Many good binding sites are greasy in the middle and charged around the edge, and this one is a clear example. At its heart are leucine, proline, phenylalanine and valine side chains, which favor nonpolar partners. Around them stand arginines, a lysine and a glutamate, which reward a matching charge and penalize a clashing one. A binder has to fill the greasy part snugly and still satisfy the rim.

The target is a phage head closure protein from Massilia, possibly only one domain of it. Proteins of this family help seal the DNA-filled head of the virus. The binder is a nanobody, a single antibody domain that makes contact mostly through three loops, CDR1, CDR2 and CDR3. Every structure and every binding outcome here is a plausible estimate from a structure prediction model; none has been measured.

Target sequence: MMDEKVTFQTPSAGKDSAGQVVGGWTSLDPVWADARFPTGAEVVRGGLTVATKRASFRVRARADVDTTMRLLHNGEAYDIQAVLPDSKDRRFMFVVCESAK
Starting binder sequence: QVKLEESGGGLVQAGRSLRLSCAASEHLDSVDYMGWFRQAPGKERESVAVINWSGSWTSYADSVKGRFTISRDNAKKTLYLQMNSLKPEDTAVYYCAAIIFSDGFGISWGQGTQVTVSS

Predicted complex (target, then binder):
């Protein structure tokens, strides 16, 4: 069910060598998505305490979303890890996301 | 959950090649996509290469296009990353991932294998 509103954002001036955004974020128009979250808690790696939330957002297929972008959902920012076609219905795609919360 | 184990990492001189392998504990035909991701110290994890179950669709980060090739062998339950013309910028921990959409969303990660490219 595509009942979740999401907003894709692109880096306004790209990212630095550490992957940090330079010049802020530019929002695209909001779209509807089918949001899905896996069960279970995120495991902390490397001794740092980081709560990481994973999600998949199924949206209509579009060519202007890539892994340099992020996604806003319910006030939460997600880094885009992969943009993958829906092989069962190529009118749609999956946006695989991770947040640092 | 698919259990994943990476291998093939190591120390290598710039300009040379490595081949990474990722062994899966169960049949890969239940997995919609597999991919390689990498994380260098102090940097965010980034997508390197992704492949669908048949191998008919692939996607690569711009930084590795023309140098890296992803492939999978479903009979051997193995995902590969051939890394040619390695650069010091490729130094990172490389992670294998398996992604399932068919019955809800699931993603599994391996423990990672270190690749270090010296000049």
């Amino acid at each position: 069910m595509m009942d979740e509103k999401v907003t894709f954002q692109t880096p306004s001036a790209g990212k630095d060598s550490a992957g940090q955004v330079v010049g802020g974020w530019t929002s695209l128009d909001p779209v509807w998505a089918d949001a899905r979250f896996p069960t279970g808690a995120e495991v902390v790696r490397g001794g740092l305490t980081v709560a990481t939330k994973r999600a998949s957002f199924r949206v209509r297929a579009r060519a202007d979303v890539d892994t340099t972008m992020r996604l806003l959902h319910n006030g939460e920012a997600y880094d885009i890890q992969a943009v993958l076609p829906d092989s069962k219905d190529r009118r749609f795609m999956f946006v695989v996301c991770e947040s640092a919360k | 959950q698919v259990k994943l184990e990476e291998s093939g990492g190591g120390l290598v001189q710039a300009g040379r090649s490595l081949r990474l392998s990722c062994a899966a504990s169960e049949h890969l035909d239940s997995v919609d996509y597999m991919g390689w991701f990498r994380q260098a110290p102090g940097k965010e994890r980034e997508s390197v290469a992704v492949i669908n179950w048949s191998g008919s669709w692939t996607s690569y980060a711009d930084s590795v296009k023309g140098r890296f090739t992803i492939s999978r062998d479903n009979a051997k339950k193995t995902l590969y990353l051939q890394m040619n013309s390695l650069k010091p910028e490729d130094t990172a921990v490389y992670y294998c991932a398996a992604i399932i959409f068919s019955d809800g969303f699931g993603i599994s990660w391996g423990q990672g294998t270190q690749v270090t490219v010296s000049s």

Numbering simply runs along each chain as shown, not by an antibody scheme. In the starting model, the binder's Tyr33 (CDR1) and Trp57 (CDR2) cover the target's Leu84 and Pro85. Ile99 and Phe101 (CDR3) also reach Leu84, and Phe105 (CDR3) fills a pocket lined by Arg36, Pro38, Arg54, Ala55, Ser56 and Val96. Each mutant below is compared with the template, meaning the best design so far.

Mutant 1: position 101

The edit is tyrosine in place of Phe101, in CDR3. Predicted binding strength for this variant seems lower than for the template. In the template, Phe101 lies against the target's Leu84, Phe94 and Val96. The model gives no trustworthy placement for Tyr101, so its new contacts cannot be read. Tyrosine keeps the ring but adds a hydroxyl, and that polar group may be poorly suited to such a nonpolar surface. The template stays as it was.

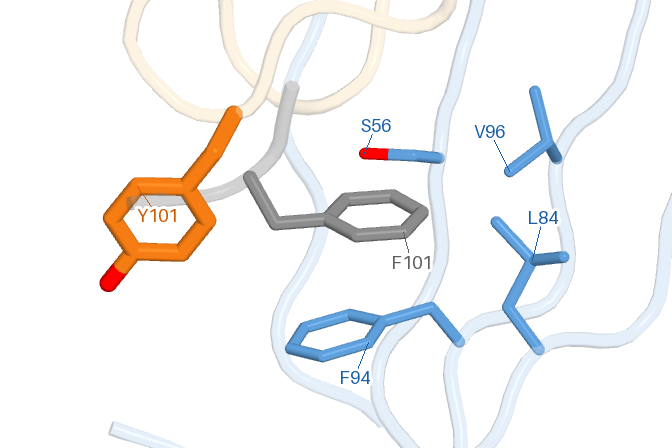
Tyrosine (orange) in place of Phe101 (gray), with the target's Ser56, Leu84, Phe94 and Val96 in blue. In every panel, a dashed line is a polar contact in that particular model; the description keeps to bonds found in a majority of the models.

Mutant 2: positions 33 and 105

The edits are isoleucine in place of Tyr33 and tryptophan in place of Phe105. Modeling suggests that, upon this double change, the binder loses affinity for the target. Tyr33 packs on Leu84 and Pro85, and its side chain hydrogen-bonds to the backbone of Pro85. Phe105 fills the pocket between Arg36 and Val96. Neither new side chain is placed reliably. Isoleucine cannot make the tyrosine's side-chain hydrogen bond, which may be part of the cost, but the two edits cannot be separated. The template is unchanged.

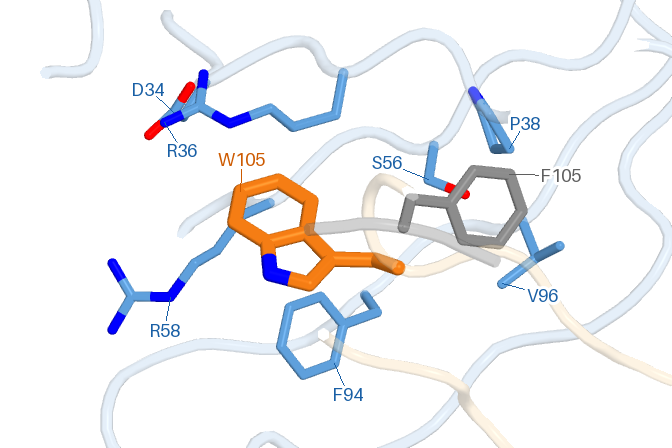
Tryptophan in place of Phe105, with the target's Asp34, Arg36, Pro38, Ser56, Arg58, Phe94 and Val96.

Mutant 3: position 33

The edit is aspartate in place of Tyr33. With aspartate here, this binder is predicted to grip the target far worse. The template's tyrosine offers a ring to Leu84 and Pro85 as well as a hydrogen bond to the backbone of Pro85. For Asp33 the model settles on no dependable pose. The likely problem is a small, negatively charged group facing two nonpolar side chains. Because this edit stands alone, the predicted loss belongs to position 33. The template is kept.

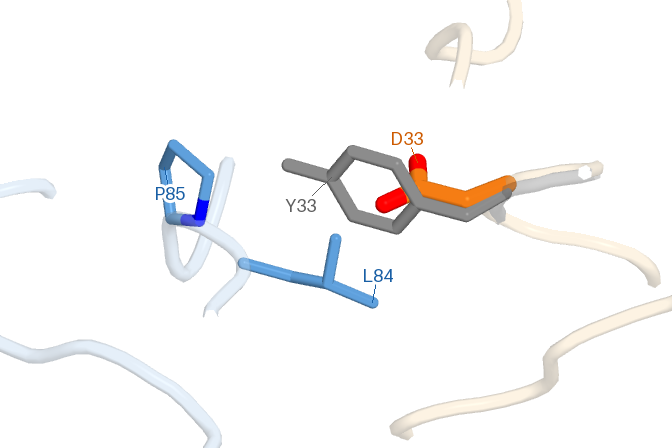
Aspartate in place of Tyr33, laid onto the earlier design's pose, with the target's Leu84 and Pro85.

Mutant 4: positions 33 and 105

The edits are serine in place of Tyr33 and arginine in place of Phe105. With both, the binder is expected to bind far less tightly. Serine is too small to replace the tyrosine's packing on Leu84 and Pro85. Arginine brings a positive charge to a pocket that already contains the target's Arg36 and Arg54, so repulsion is a reasonable inference. The variant's own contacts remain uncertain, and the shares of the two edits are unknown. The template carries on unaltered.

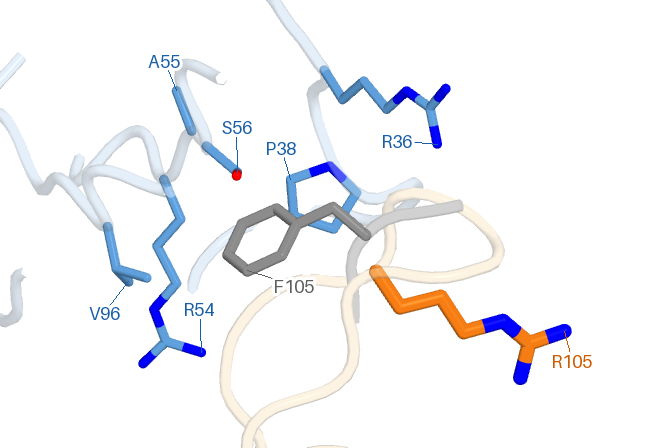
Arginine in place of Phe105, laid onto the earlier design's pose, with the target's Arg36, Pro38, Arg54, Ala55, Ser56 and Val96.

Mutant 5: positions 33 and 105

The edits are alanine in place of Tyr33 and leucine in place of Phe105. With this pair, predicted binding weakens sharply. Both new residues are nonpolar, so greasiness alone does not seem to be enough. Alanine gives up most of the tyrosine's bulk along with its hydrogen bond, and leucine gives up the aromatic ring that sat among Arg36, Pro38, Arg54, Ala55, Ser56 and Val96. Lost size and aromaticity may explain the drop, though the model shows no clear new pose. The template remains.

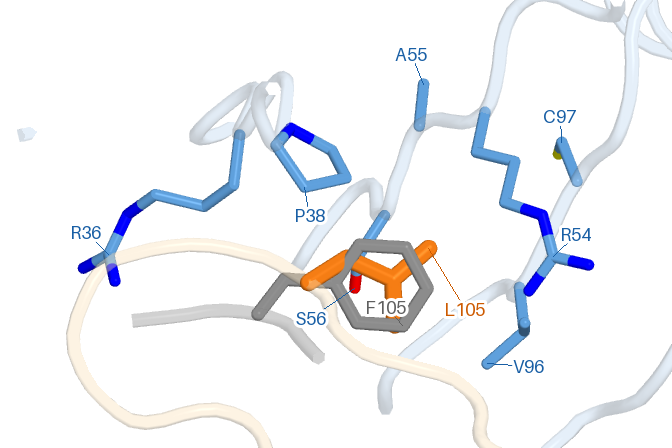
Leucine in place of Phe105, with the target's Arg36, Pro38, Arg54, Ala55, Ser56, Val96 and Cys97.

Mutant 6: positions 101 and 107

The edits are leucine in place of Phe101 and leucine in place of Ile107, both in CDR3. This double substitution is predicted to enhance affinity for the target. Leu101 touches less than Phe101 did, keeping Phe94 but giving up Leu84 and Val96. Leu107, where isoleucine made only slight contact, now packs on Arg54 and hydrogen-bonds to it through its own backbone. Nearby, Phe105 adds a contact with Phe37, Trp109 gains a hydrogen bond to Glu98, and Val50 lets go of Leu84. The better-anchored end of CDR3 may outweigh the lost packing, but the pair must share the credit. This variant becomes the template.

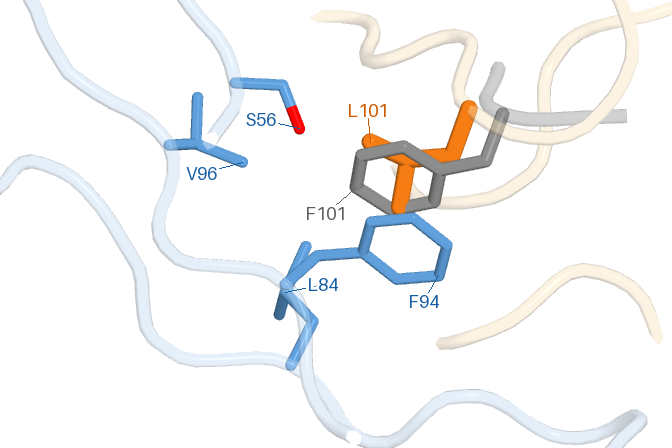
Leucine in place of Phe101, with the target's Ser56, Leu84, Phe94 and Val96.

Mutant 7: position 101

The edit is tyrosine in place of Leu101, tested in the new template. Predicted binding strength for this variant seems far lower than for the template. Leu101 rests on the target's Phe94, while Tyr101 has no pose that can be trusted. As with the tyrosine tried earlier at this position, a polar hydroxyl near a greasy surface is the plausible culprit. The template still carries Leu101 and Leu107.

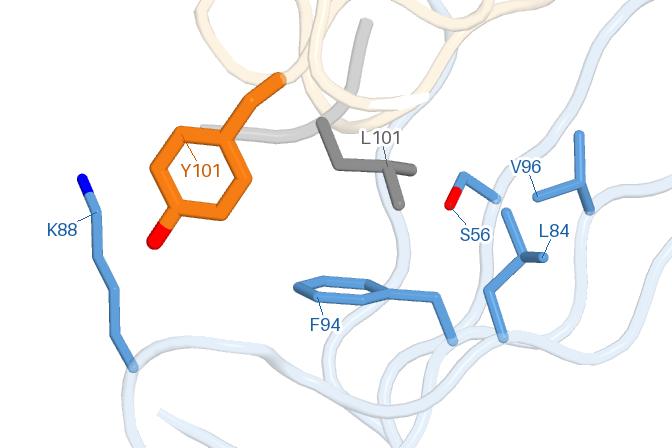
Tyrosine in place of Leu101, with the target's Ser56, Leu84, Lys88, Phe94 and Val96.

Mutant 8: positions 101 and 105

The edits are phenylalanine in place of Leu101 and leucine in place of Phe105. Modeling suggests that, upon this exchange, the binder loses a great deal of affinity for the target. In effect, the ring moves from position 105 to position 101. Phe105 had been packing on Arg36, Phe37, Pro38, Arg54, Ala55, Ser56 and Val96, and a leucine there offers no ring to that pocket. This may matter most, but the new contacts are unresolved and the edits came together. The template does not change.

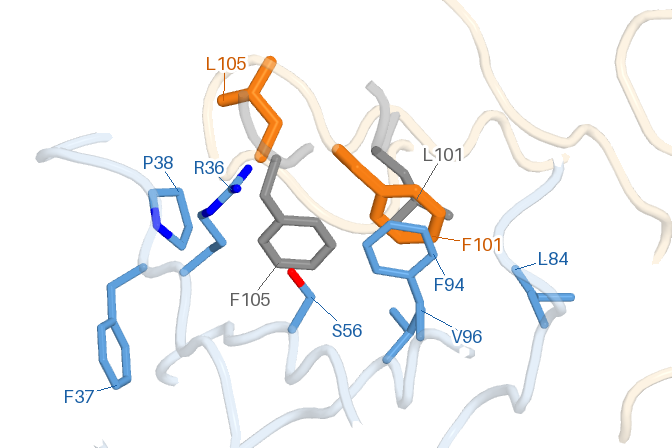
Leucine in place of Phe105 and phenylalanine in place of Leu101, with the target's Arg36, Phe37, Pro38, Ser56, Leu84, Phe94 and Val96.

Mutant 9: positions 101 and 105

The edits are methionine in place of Leu101 and tyrosine in place of Phe105. With these, this binder is predicted to grip the target far worse. Methionine is nonpolar like the leucine that rests on Phe94, so it looks like the milder edit. Tyrosine puts a hydroxyl into the pocket that Phe105 fills, and that added polarity may be hard to accommodate. No reliable pose is available to test the idea or divide the blame. The template holds its place.

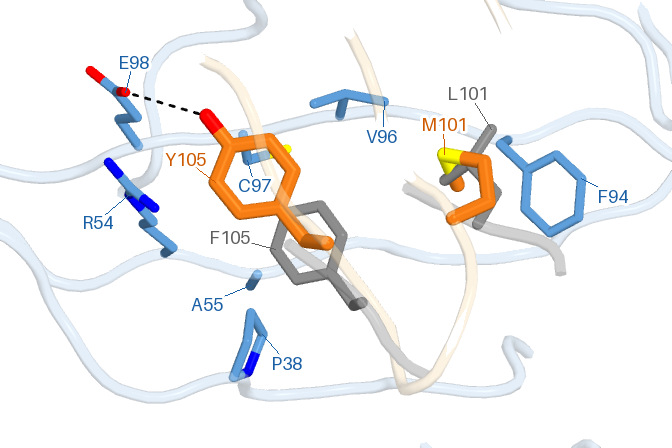
Tyrosine in place of Phe105 and methionine in place of Leu101, with the target's Pro38, Arg54, Ala55, Phe94, Val96, Cys97 and Glu98.

Mutant 10: positions 99 and 105

The edits are leucine in place of Ile99 and aspartate in place of Phe105. With both, the binder is expected to bind far less tightly. Ile99 packs on Leu84, and leucine is a close relative of it. Aspartate is a drastic change. The pocket's Arg36 and Arg54 might seem to invite an acid, yet aspartate cannot replace the broad packing of a phenylalanine, which may be why the prediction falls. The variant's contacts are unclear, and neither edit is isolated. The template stands.

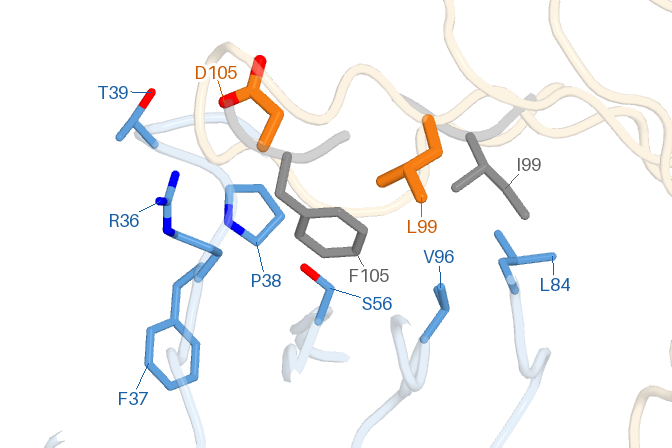
Aspartate in place of Phe105 and leucine in place of Ile99, with the target's Arg36, Phe37, Pro38, Thr39, Ser56, Leu84 and Val96.

Mutant 11: position 53

The edit is lysine in place of Trp53, in CDR2. With lysine here, predicted binding improves. Neither the old tryptophan nor the new lysine keeps a steady contact with the target, so the contacts do not explain the gain. The edit does swap a large aromatic side chain for a charged one, but how that helps remains open. Lys53 joins the template.

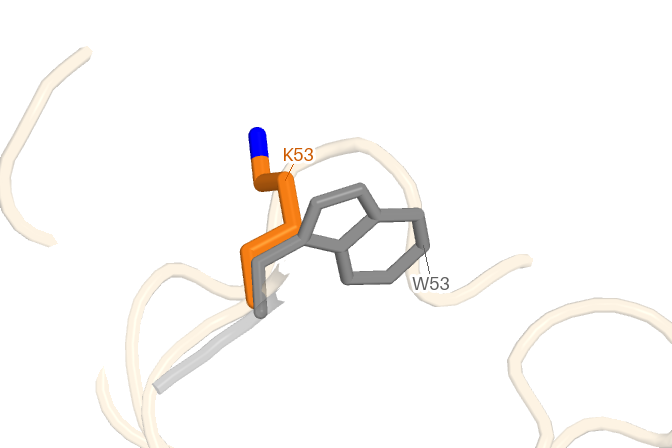
Lysine in place of Trp53; no target residue is close enough to be drawn.

Mutant 12: position 99

The edit is valine in place of Ile99. This substitution is predicted to reduce affinity for the target greatly. Ile99 packs on Leu84 near the middle of the site. Valine is just as nonpolar but smaller, so it may fill the space against Leu84 less well. The model cannot place it confidently, which leaves this as an inference. Since the edit is made alone, the size of the predicted loss marks position 99 as sensitive. The template keeps its isoleucine.

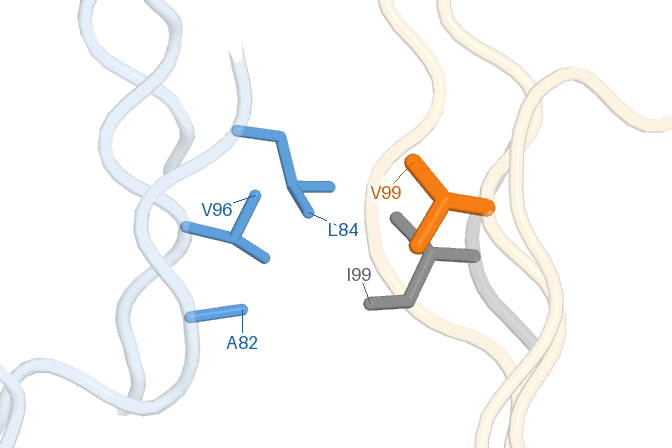
Valine in place of Ile99, with the target's Ala82, Leu84 and Val96.

Mutant 13: positions 52 and 99

The edits are phenylalanine in place of Asn52, in CDR2, and phenylalanine in place of Ile99. Predicted binding strength for this variant seems lower than for the template. Yet many contacts are gained. Phe52 packs on Ser87 where asparagine touched nothing steadily, and Phe99 reaches Ala82 and Val96 as well as Leu84. Tyr33 packs on Pro85, and Leu101 on Leu84. Against this, Phe37 loses Gln81 and Lys43 loses Ser17. The bulkier ring at 99 may cost more than its contacts repay. The template is retained.

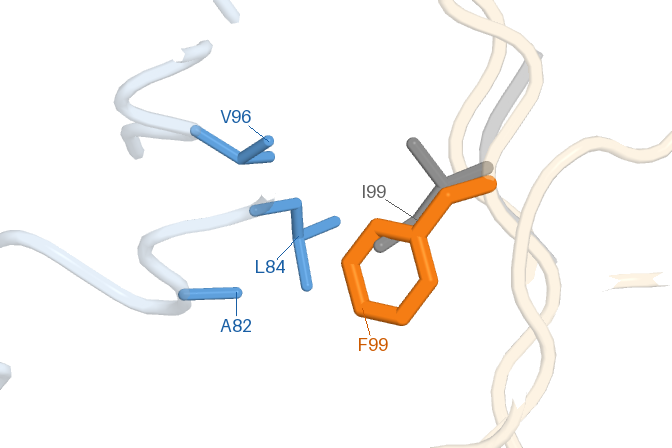
Phenylalanine in place of Ile99, with the target's Ala82, Leu84 and Val96.

Mutant 14: positions 101 and 105

The edits are lysine in place of Leu101 and tyrosine in place of Phe105. Modeling suggests that, upon this double change, the binder loses much of its affinity for the target. Here the pose shifts. Lys101 has no steady contact, and Tyr105 packs only on Phe94 instead of filling its old pocket. Asp103 gains a salt bridge with Arg54, while Leu107 trades its packing on Arg54 for Val96. One new salt bridge apparently does not make up for the lost nonpolar packing. The template is untouched.

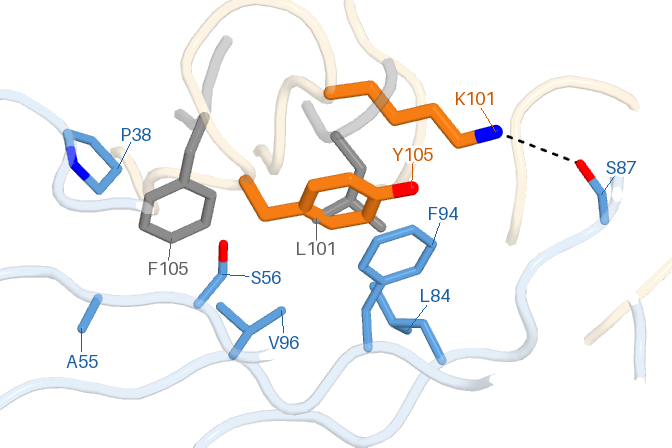
Tyrosine in place of Phe105 and lysine in place of Leu101, with the target's Pro38, Ala55, Ser56, Leu84, Ser87, Phe94 and Val96.

Mutant 15: position 52

The edit is phenylalanine in place of Asn52, this time alone. With it, this binder is predicted to grip the target about the same. Phe52 again packs on Ser87, a contact that Asn52 lacks, while Lys43 in the framework no longer packs on Ser17. One small gain and one small loss may simply cancel. The template keeps Asn52.

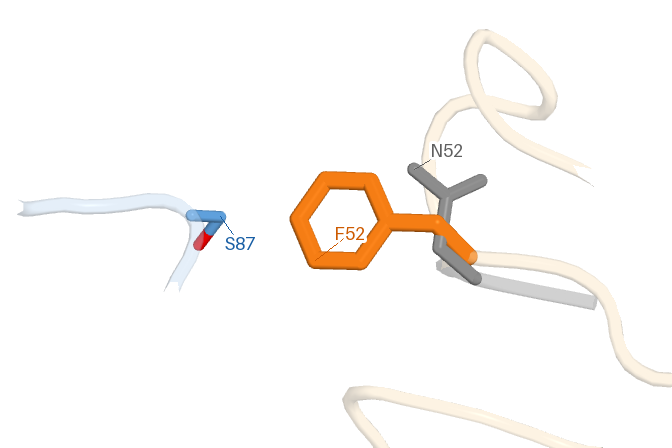
Phenylalanine in place of Asn52, with the target's Ser87.

Mutant 16: positions 57 and 101

The edits are glutamate in place of Trp57, in CDR2, and tryptophan in place of Leu101. With both, the binder is expected to bind far less tightly. Trp57 spreads over Leu84 and Pro85, and glutamate replaces that broad ring system with a negative charge, a poor match for two nonpolar side chains. Trp101 is much larger than the leucine that rests on Phe94. Either change could hurt, and without a dependable pose they cannot be told apart. The template is as before.

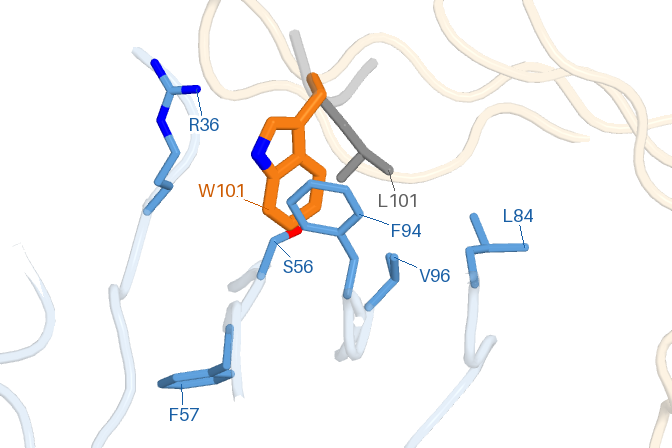
Tryptophan in place of Leu101, with the target's Arg36, Ser56, Phe57, Leu84, Phe94 and Val96.

Mutant 17: positions 52 and 54

The edits are phenylalanine in place of Asn52 and aspartate in place of Ser54, both in CDR2. With this pair, predicted binding improves. Phe52 packs on Ser87, and Tyr33 adds packing on Pro85. Asp54, like the serine before it, has no steady contact with the target. Because Phe52 alone is predicted to be neutral, Asp54 seems to contribute in its company, but the contacts do not show how. Both edits enter the template.

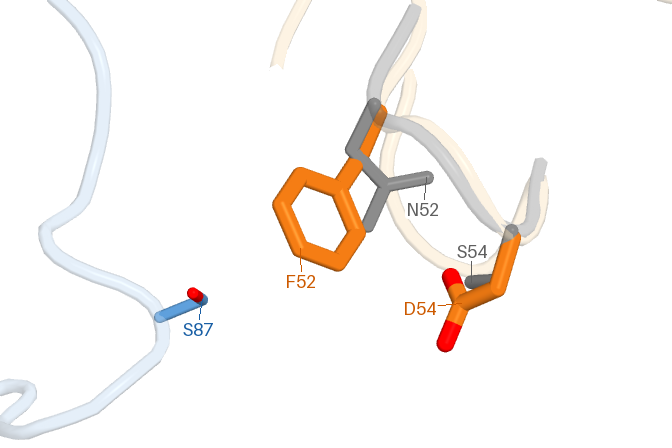
Phenylalanine in place of Asn52 and aspartate in place of Ser54, with the target's Ser87.

The best design

The overall best is this last mutant, predicted to bind far better than the starting design. It carries Phe52, Lys53, Asp54, Leu101 and Leu107.

Final binder sequence: QVKLEESGGGLVQAGRSLRLSCAASEHLDSVDYMGWFRQAPGKERESVAVIFKDGSWTSYADSVKGRFTISRDNAKKTLYLQMNSLKPEDTAVYYCAAIILSDGFGLSWGQGTQVTVSS

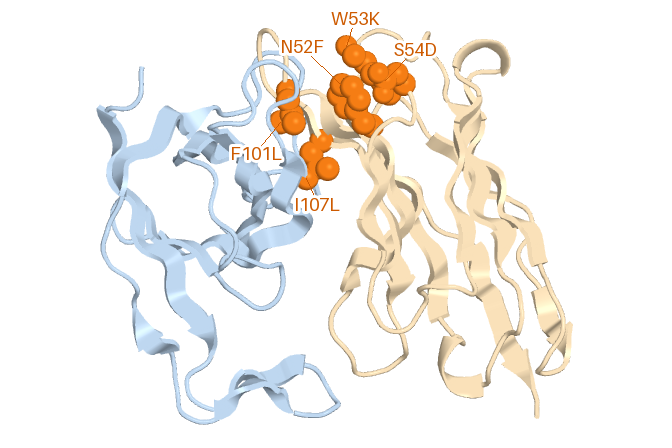
The whole final complex, with the target in pale blue, the binder in pale orange, and the side chains that differ from the start as orange spheres.

What this target wants from a binder

The predictions favor a nonpolar, well-fitted core. Around Leu84 and Pro85, they favor tyrosine at 33, which combines a ring with a hydrogen bond; aspartate alone is predicted to be very costly there. Trp57 covers the same two residues, though its only replacement, glutamate, came with a second edit. Position 99 favors isoleucine: valine alone is predicted to do much worse, and phenylalanine also falls short despite making more contacts.

Phenylalanine at 105 looks like the central plug. Tryptophan, tyrosine, leucine, arginine and aspartate all accompany predicted losses, but always beside another edit, so the case is strong rather than proven. At 101, against Phe94, leucine is the favored choice and tyrosine alone fails twice. Leucine's advantage over phenylalanine is less certain, because it arrived together with Leu107.

At the rim, the final model pairs Glu44 with Lys15 and Arg45 with Glu98 in salt bridges, while Trp109 hydrogen-bonds to Glu98. These positions were never varied, so keeping them is a sensible precaution, not a tested rule. The gains linked to Lys53 and Asp54 show that residues without steady contacts can still matter to the prediction.

What to avoid, then, is charge or added polarity facing the greasy core, lost bulk at 33 or 99, and the assumption that more contacts always mean tighter binding.